# Substitutions in a minibinder against bacterial Xaa-Pro aminopeptidase

Target sequence: MERGNPLSLTTGFKGGLSSRTGFVIADESELPENQKDYLERVAKPYFAAVVSWLENIKTGMPGGELYDLVESVLPKAQYGWHLNPGHLSADEEWMSSPVYRHSEETLKSGMIMQIDIIPSVAGYTGVSAEESVALADAALQKKIQASYPELWARIAARREYIRNVLHINIADEVIPLANTVAYLRPFLLAKDKAFAVQ

Starting binder: LKIKLKKFKPEEKKMFRLYIKLIEAALYISKTGKPLDLQEYLKDVLDDSDDSVMNIKEVTASKDGKTVTIILVNPTKDPNDPKTFTRTLQ

Predicted starting complex, target first:
């Protein structure tokens, strides 16, 4: 691997993946000549879709509505994604997806959902900020608080960080299962710079 | 919806300490081809997590060096503890 090259870091886990991509460079001036606009053309639009996903997912929502949301923010014709933009996770990484076009399958409390949007823009390096989150309605959240107060404190801290530092209005029912939800560092040699909402 | 590349203050980076160190390890392994004792290298951030210990099960790099895969597992995982299931994810 050399400076200037893209890198994909995947951490494997039971029932899912945590995946991030970035260039081994310090700033935009080091991007390949044909990808100088990579942030504006690919990475930022992708991250906006991740933000929209995290801000709008909720229990009771038909999976087709989440599909349509991602299509509206990140049109397939322009960004080339083909997989369903979300699927269930458990002990195995791949399970069925309720998030397909016109799906009437409702999202339910207790589901663990992988955010899985894979853009493919001709001439550009891809981008990934894949992670699993849990969906939990108010009743389940109360059970978690009562039974696992230390876990709940970590969940609350992750949610506060996402809202206050990243400026993402994460939906009330989204339970970040890791500290890295919504973390995307596009330039790996700029270790203090990552995406946030303005 | 506007996205910016934000410069984080040191305190704002604490949430991502493990991932920052994993990225640095991946860069070192990919650049040098040399092994790194990831358990020792990561011990200060693994001890600082809400799960006590994570082992590095596997580190692989693709032939072109563009992909590094690091698999973390919690060897003391209790299947009935929700924190334990989450640890195999990090």
């Amino acid at each position: 691997m050399e400076r200037g090259n893209p890198l994909s870091l995947t951490t494997g886990f039971k029932g899912g993946l945590s995946s991030r991509t970035g260039f081994v460079i310090a700033d935009e001036s080091e991007l390949p000549e044909n990808q100088k606009d990579y942030l504006e053309r690919v990475a930022k639009p992708y991250f906006a879709a991740v933000v929209s996903w995290l801000e709008n997912i909720k229990t009771g929502m038909p999976g087709g509505e989440l599909y349509d949301l991602v299509e509206s923010v990140l049109p397939k014709a322009q960004y080339g994604w083909h997989l369903n933009p979300g699927h269930l996770s458990a002990d195995e990484e791949w399970m069925s997806s309720p998030v397909y076009r016109h799906s009437e399958e409702t999202l339910k409390s207790g589901m663990i959902m992988q955010i899985d949007i894979i853009p493919s823009v001709a001439g550009y390096t891809g981008v990934s900020a894949e992670e699993s989150v849990a969906l939990a309605d108010a009743a389940l959240q109360k059970k978690i608080q009562a039974s696992y107060p230390e876990l709940w404190a970590r969940i609350a801290a992750r949610r506060e960080y996402i809202r206050n530092v990243l400026h993402i209005n994460i939906a009330d029912e989204v339970i970040p299962l890791a500290n890295t939800v919504a973390y995307l560092r596009p330039f790996l040699l700029a270790k203090d710079k990552a995406f946030a909402v303005q | 919806l506007k996205i910016k590349l934000k410069k984080f203050k040191p305190e704002e980076k604490k949430m991502f300490r493990l991932y920052i160190k994993l990225i640095e390890a991946a860069l070192y392994i990919s650049k040098t081809g040399k092994p790194l004792d990831l358990q020792e290298y990561l011990k200060d951030v693994l001890d600082d997590s809400d799960d006590s210990v994570m082992n590095i099960k596997e580190v692989t790099a693709s032939k072109d060096g563009k992909t590094v895969t690091i698999i973390l597992v919690n060897p003391t995982k209790d299947p009935n503890d929700p924190k334990t299931f989450t640890r195999t994810l990090q």

All structures and binding changes here are computed predictions, not laboratory measurements.

## E to W at position 24

This substitution is predicted to make the binder far looser than the starting design, our first reference. Binder E24, on the first helix, forms a salt bridge with target R185, whereas the variant cannot be placed reliably. A bulky indole may fit poorly beside this charged patch.

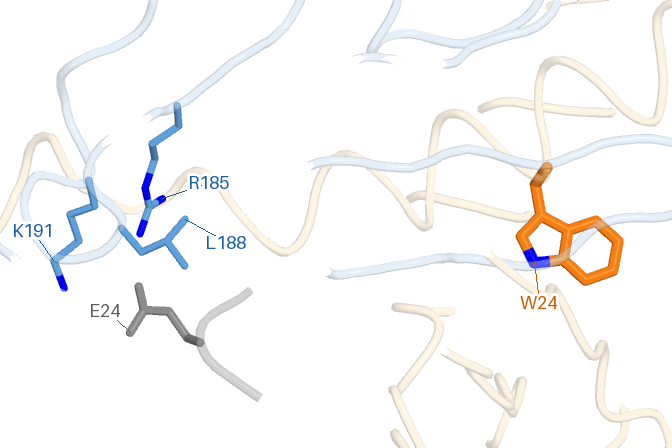
E to W at position 24, overlaid on the reference pose, with the old side chain gray, the new one orange, and target R185, L188 and K191 blue. Dashes in these pictures mark polar contacts in a single prediction; the text follows the consensus of the predictions, so the two can differ.

## V to I at position 68

Against the reference, the predicted outcome is a wash. Binder V68, on the third strand, rests against target L7, which isoleucine only grazes. Both are hydrophobic and beta-branched, which may explain the tolerance. Valine stays.

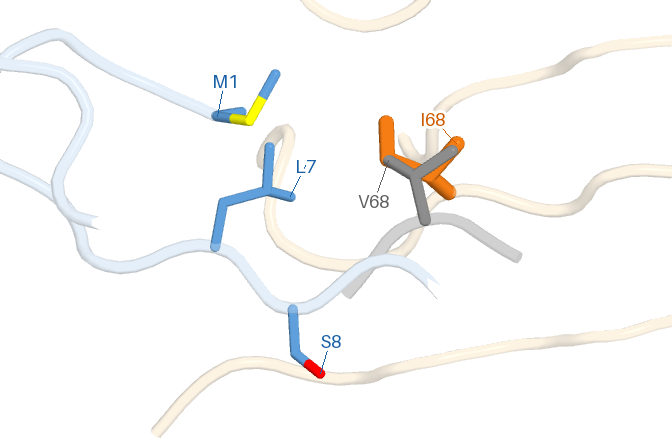
V to I at position 68, near target M1, L7 and S8.

## I to H at position 3 and V to L at position 68

This variant is predicted to be the weaker binder and is dropped. In the reference, binder I3 nestles among target K44, F47, A48, F195 and V197, and V68 meets target L7. The variant has no dependable pose. Polar histidine may suit that greasy pocket poorly, but either substitution could be responsible.

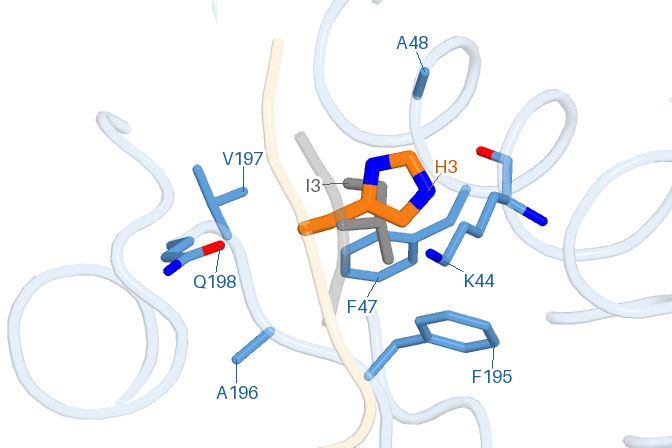
I to H at position 3, among target K44, F47, A48, F195 and V197.

## I to D at position 71

Aspartate is expected to make the binder neither tighter nor looser. Binder I71, on the third strand, has no consistent target contact, and D71 merely brushes target G12, so the charge probably has little to act on. The reference stands.

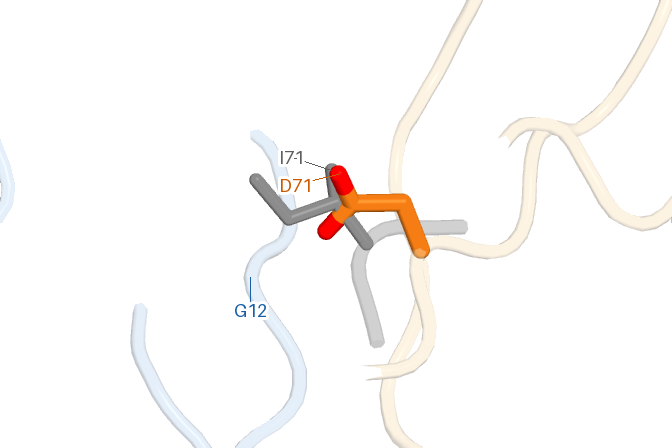
I to D at position 71, beside target G12.

## E to D at position 24 and K to N at position 83

The computed result is a wash, and neither substitution is kept. The shorter acid retains the salt bridge to target R185 and adds one to K191, while position 83, on the binder's third helix, makes no stable contact either way. Binder T86 and R87 also pick up contacts, without evident benefit.

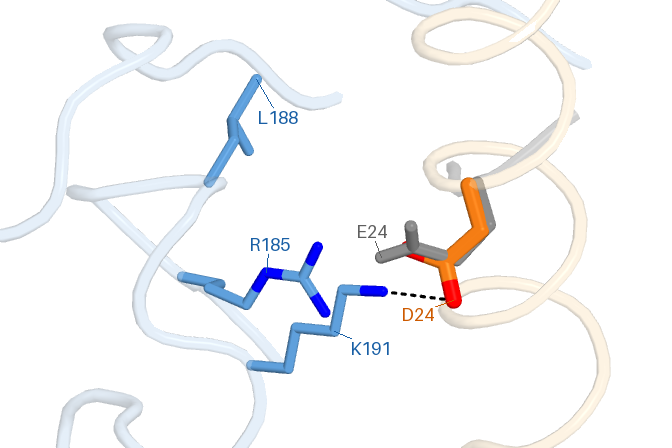
E to D at position 24, near target R185, L188 and K191.

## K to R at position 83

Versus the reference, this variant is modelled as an equally good binder. Arginine keeps the positive charge and just reaches target R154, where lysine has no lasting contact. The position seems peripheral, and lysine stays.

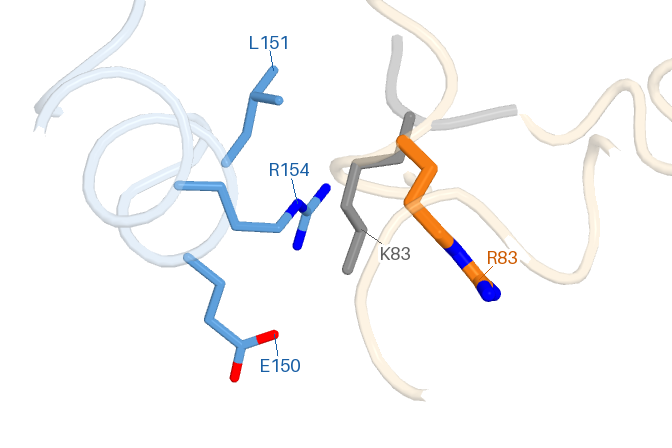
K to R at position 83, near target E150, L151 and R154.

## I to L at position 71

Leucine leaves predicted binding about where it is. It settles against target G12, which isoleucine does not consistently reach, but glycine presumably offers little surface to bury. The reference is unchanged.

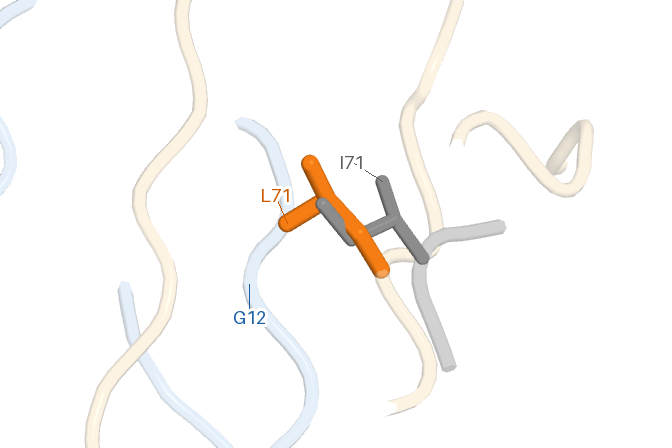
I to L at position 71, beside target G12.

## L to V at position 27

The predicted outcome is a gain, and this variant becomes the reference. On the first helix, binder L27 touches target M1 and V24, whereas valine touches V24 and L188.

The smaller side chain may let the helix seat more comfortably. Binder A26 now meets target L9, and binder S30 leaves target M1 for L7 and a backbone hydrogen bond with R3. The gain comes despite binder E24 losing its salt bridge to target R185.

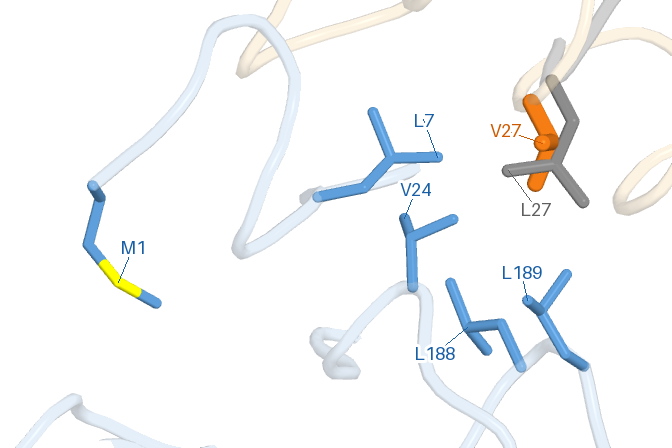
L to V at position 27, near target M1, V24 and L188.

## K to T at position 66

This variant is predicted to bind as well as the reference and is not kept. Binder K66, in a loop, touches target G4 and pairs backbones with S8. Threonine retains only the pairing, which needs no long side chain. Backbone hydrogen bonds from binder S30 and D64 also disappear at no apparent cost.

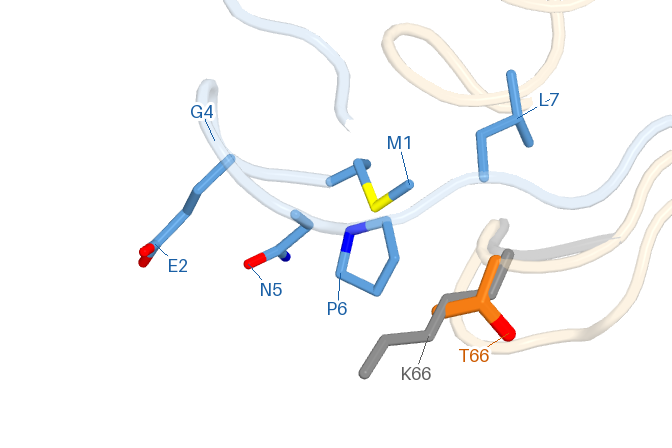
K to T at position 66, near target M1, G4, N5 and L7.

## I to Y at position 71

Tyrosine is expected to make the binder neither tighter nor looser. Binder I71 touches target G12 in the current reference. The ring adds target F13, but binder M54 loses that same partner, so the changes may cancel. Isoleucine stays.

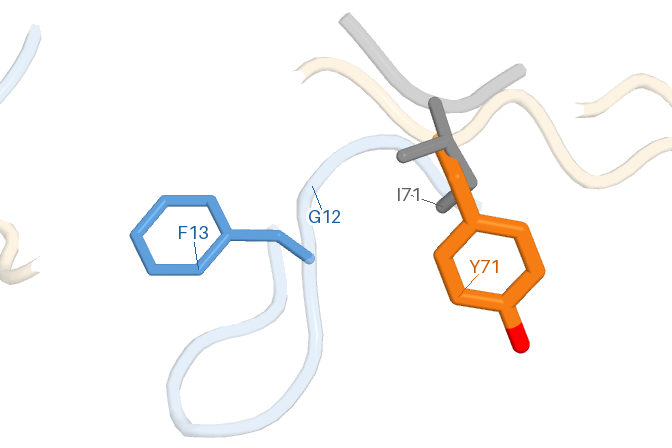
I to Y at position 71, beside target G12 and F13.

## V to L at position 68

Compared with the reference, the computed outcome is a loss. Binder V68 now forms backbone hydrogen bonds with target S8 and T10 and leans on L9. Leucine holds none of these, and the binder shifts, giving up the recent A26 and S30 contacts while making others. Beta-branched residues favor strands, which could explain why isoleucine is tolerated earlier and leucine is rejected here.

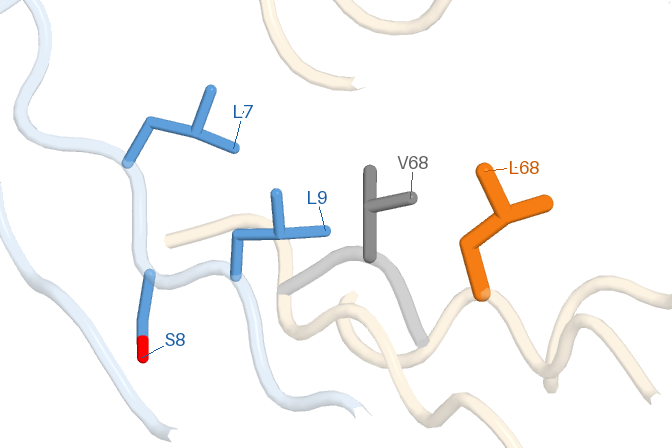
V to L at position 68, near target L7, S8 and L9.

## V to A at position 68

The alanine variant is predicted to be the weaker binder, so valine stays. Again the contacts with target S8, L9 and T10 vanish and the binder moves, with new contacts from its F85 and R87 apparently not compensating. Since larger and smaller residues both lose, shape and strand preference seem to matter more than size.

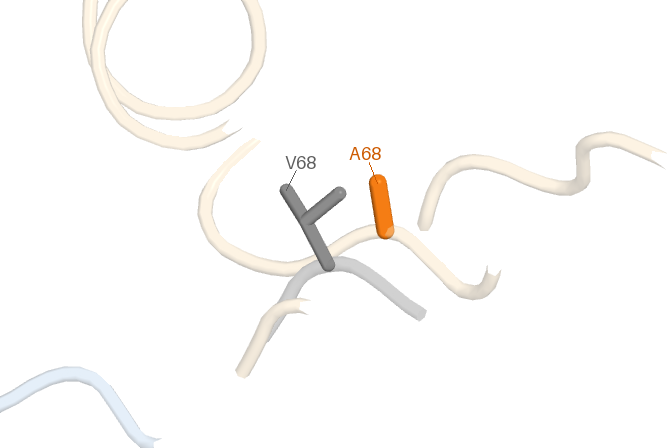
V to A at position 68, with the reference binder overlaid on the variant's pose and no target residue close enough to show.

## F to Y at position 16

Tyrosine is predicted to make the binder tighter and joins the reference. Binder F16, on the first helix, lies against target Y161 and Y183. Tyrosine keeps both and adds target N179, although binder T69 loses target T10. The hydroxyl may suit the polar rim of this aromatic patch, but no new hydrogen bond is evident.

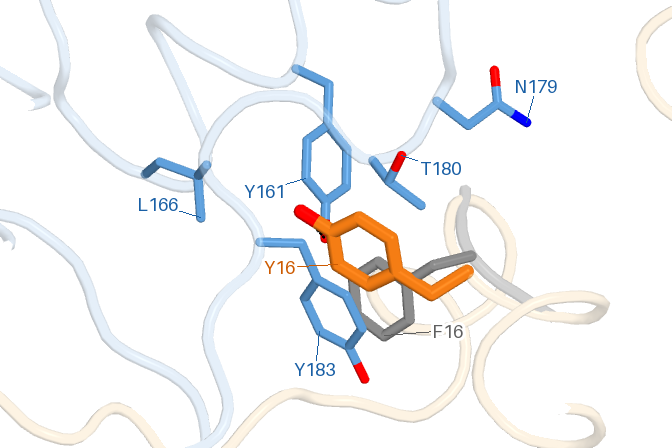
F to Y at position 16, among target Y161, N179 and Y183.

## F to D at position 8

The predicted outcome is a large loss, and the reference stands. Binder F8, in the loop before the first helix, sits against target Y161, L166 and A194 and pairs backbones with D192. With aspartate, no convincing binding mode emerges. It probably leaves a hydrophobic pocket unfilled while bringing negative charge near target D192.

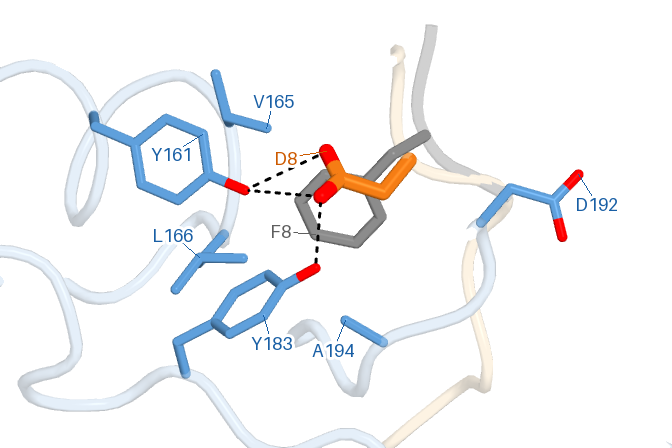
F to D at position 8, among target Y161, L166, D192 and A194.

## L to T at position 1 and E to Q at position 24

This variant is modelled as an equally good binder and is not kept. The binder's terminal L1 covers target A48, V51 and V197, while threonine reaches only V197. Glutamine gives up the salt bridge that binder E24 now makes with target K191. Neither interaction seems essential, suggesting that tryptophan's problem at position 24 is bulk rather than lost charge.

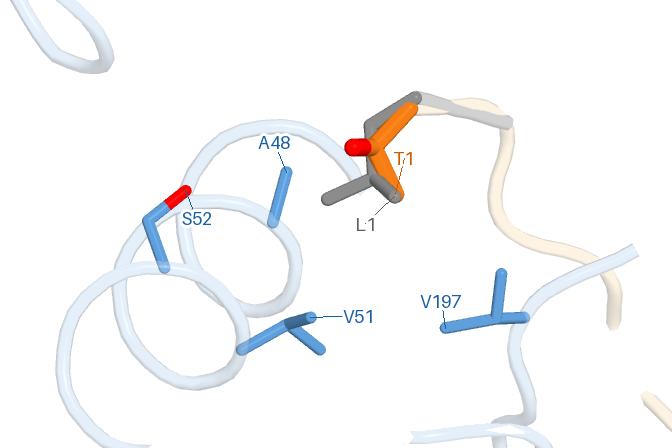
L to T at position 1, near target A48, V51 and V197.

## R to A at position 87

Alanine is predicted to loosen binding, so arginine stays. Binder R87, in a loop, only skims target S89 and I112. Alanine instead meets target L7 in a shifted pose, where target L9 loses binder Y19 and A26 and gains I23. Arginine's faint contacts do not explain this rearrangement.

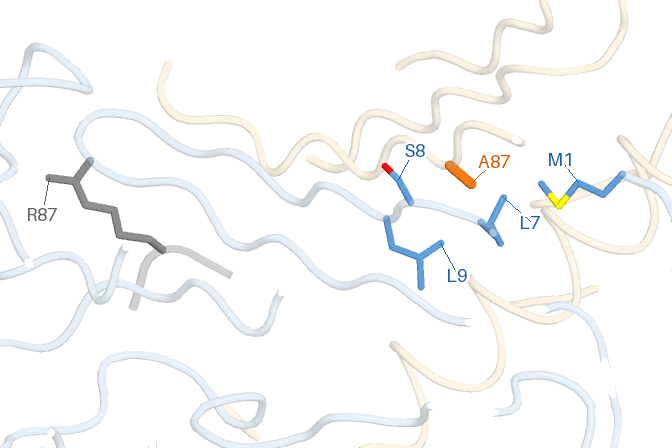
R to A at position 87, with the reference binder overlaid on the variant's pose, near target M1, L7, S8 and L9.

## K to L at position 31 and L to D at position 89

The computed outcome is a gain, and both substitutions are kept. On the first helix, binder K31 forms a salt bridge with target E2, whereas leucine lies against E2 and V24, possibly extending the hydrophobic patch around binder V27. Loop position 89 has no persistent target contact before or after. Binder K66 moves from target G4 to M1 and N5, and binder S30 and D64 lose backbone hydrogen bonds. Neither substitution is tested alone, so neither can take the credit.

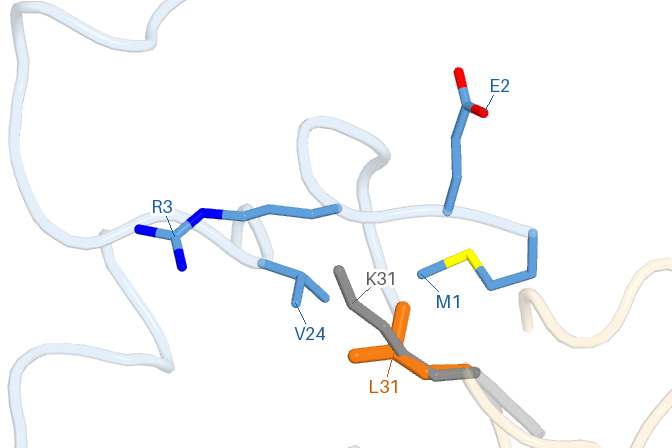
K to L at position 31, near target M1, E2, R3 and V24.

## The final design and what the target favors

This last variant is the best overall, predicted to bind far better than the start. It carries F to Y at position 16, L to V at position 27, K to L at position 31 and L to D at position 89.

Final binder: LKIKLKKFKPEEKKMYRLYIKLIEAAVYISLTGKPLDLQEYLKDVLDDSDDSVMNIKEVTASKDGKTVTIILVNPTKDPNDPKTFTRTDQ

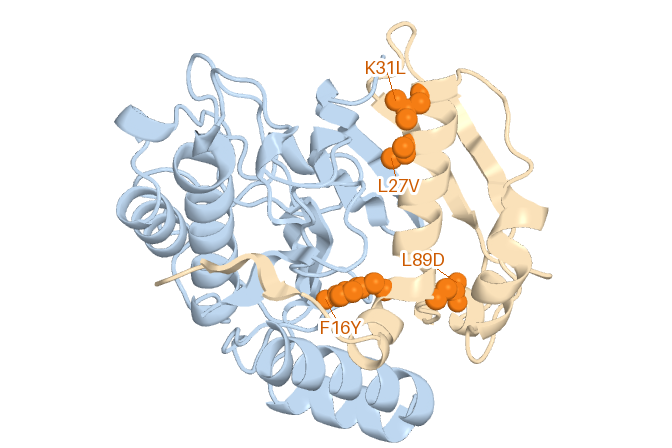
The final complex, with the target pale blue, the binder pale orange and side chains that differ from the start as orange spheres.

The predictions favor backbone pairing at both ends of the target sequence: binder positions 2, 4, 6 and 8 along target D192 to Q198, and binder positions 66, 68, 70 and 72 along target S8 to G12. Within those stretches they favor phenylalanine at 8 and a beta-branched residue at 68, and probably a hydrophobe at 3.

On the binder's first helix, they favor tyrosine at 16 against target Y161 and Y183, and compact valine at 27 against target V24. Leucine at 31 is supported only together with aspartate at 89. Binder positions 1, 66, 71 and 83 tolerate the replacements tried, and 24 accepts modest polar residues. The predictions argue against tryptophan at 24, aspartate at 8, leucine or alanine at 68, and alanine at 87.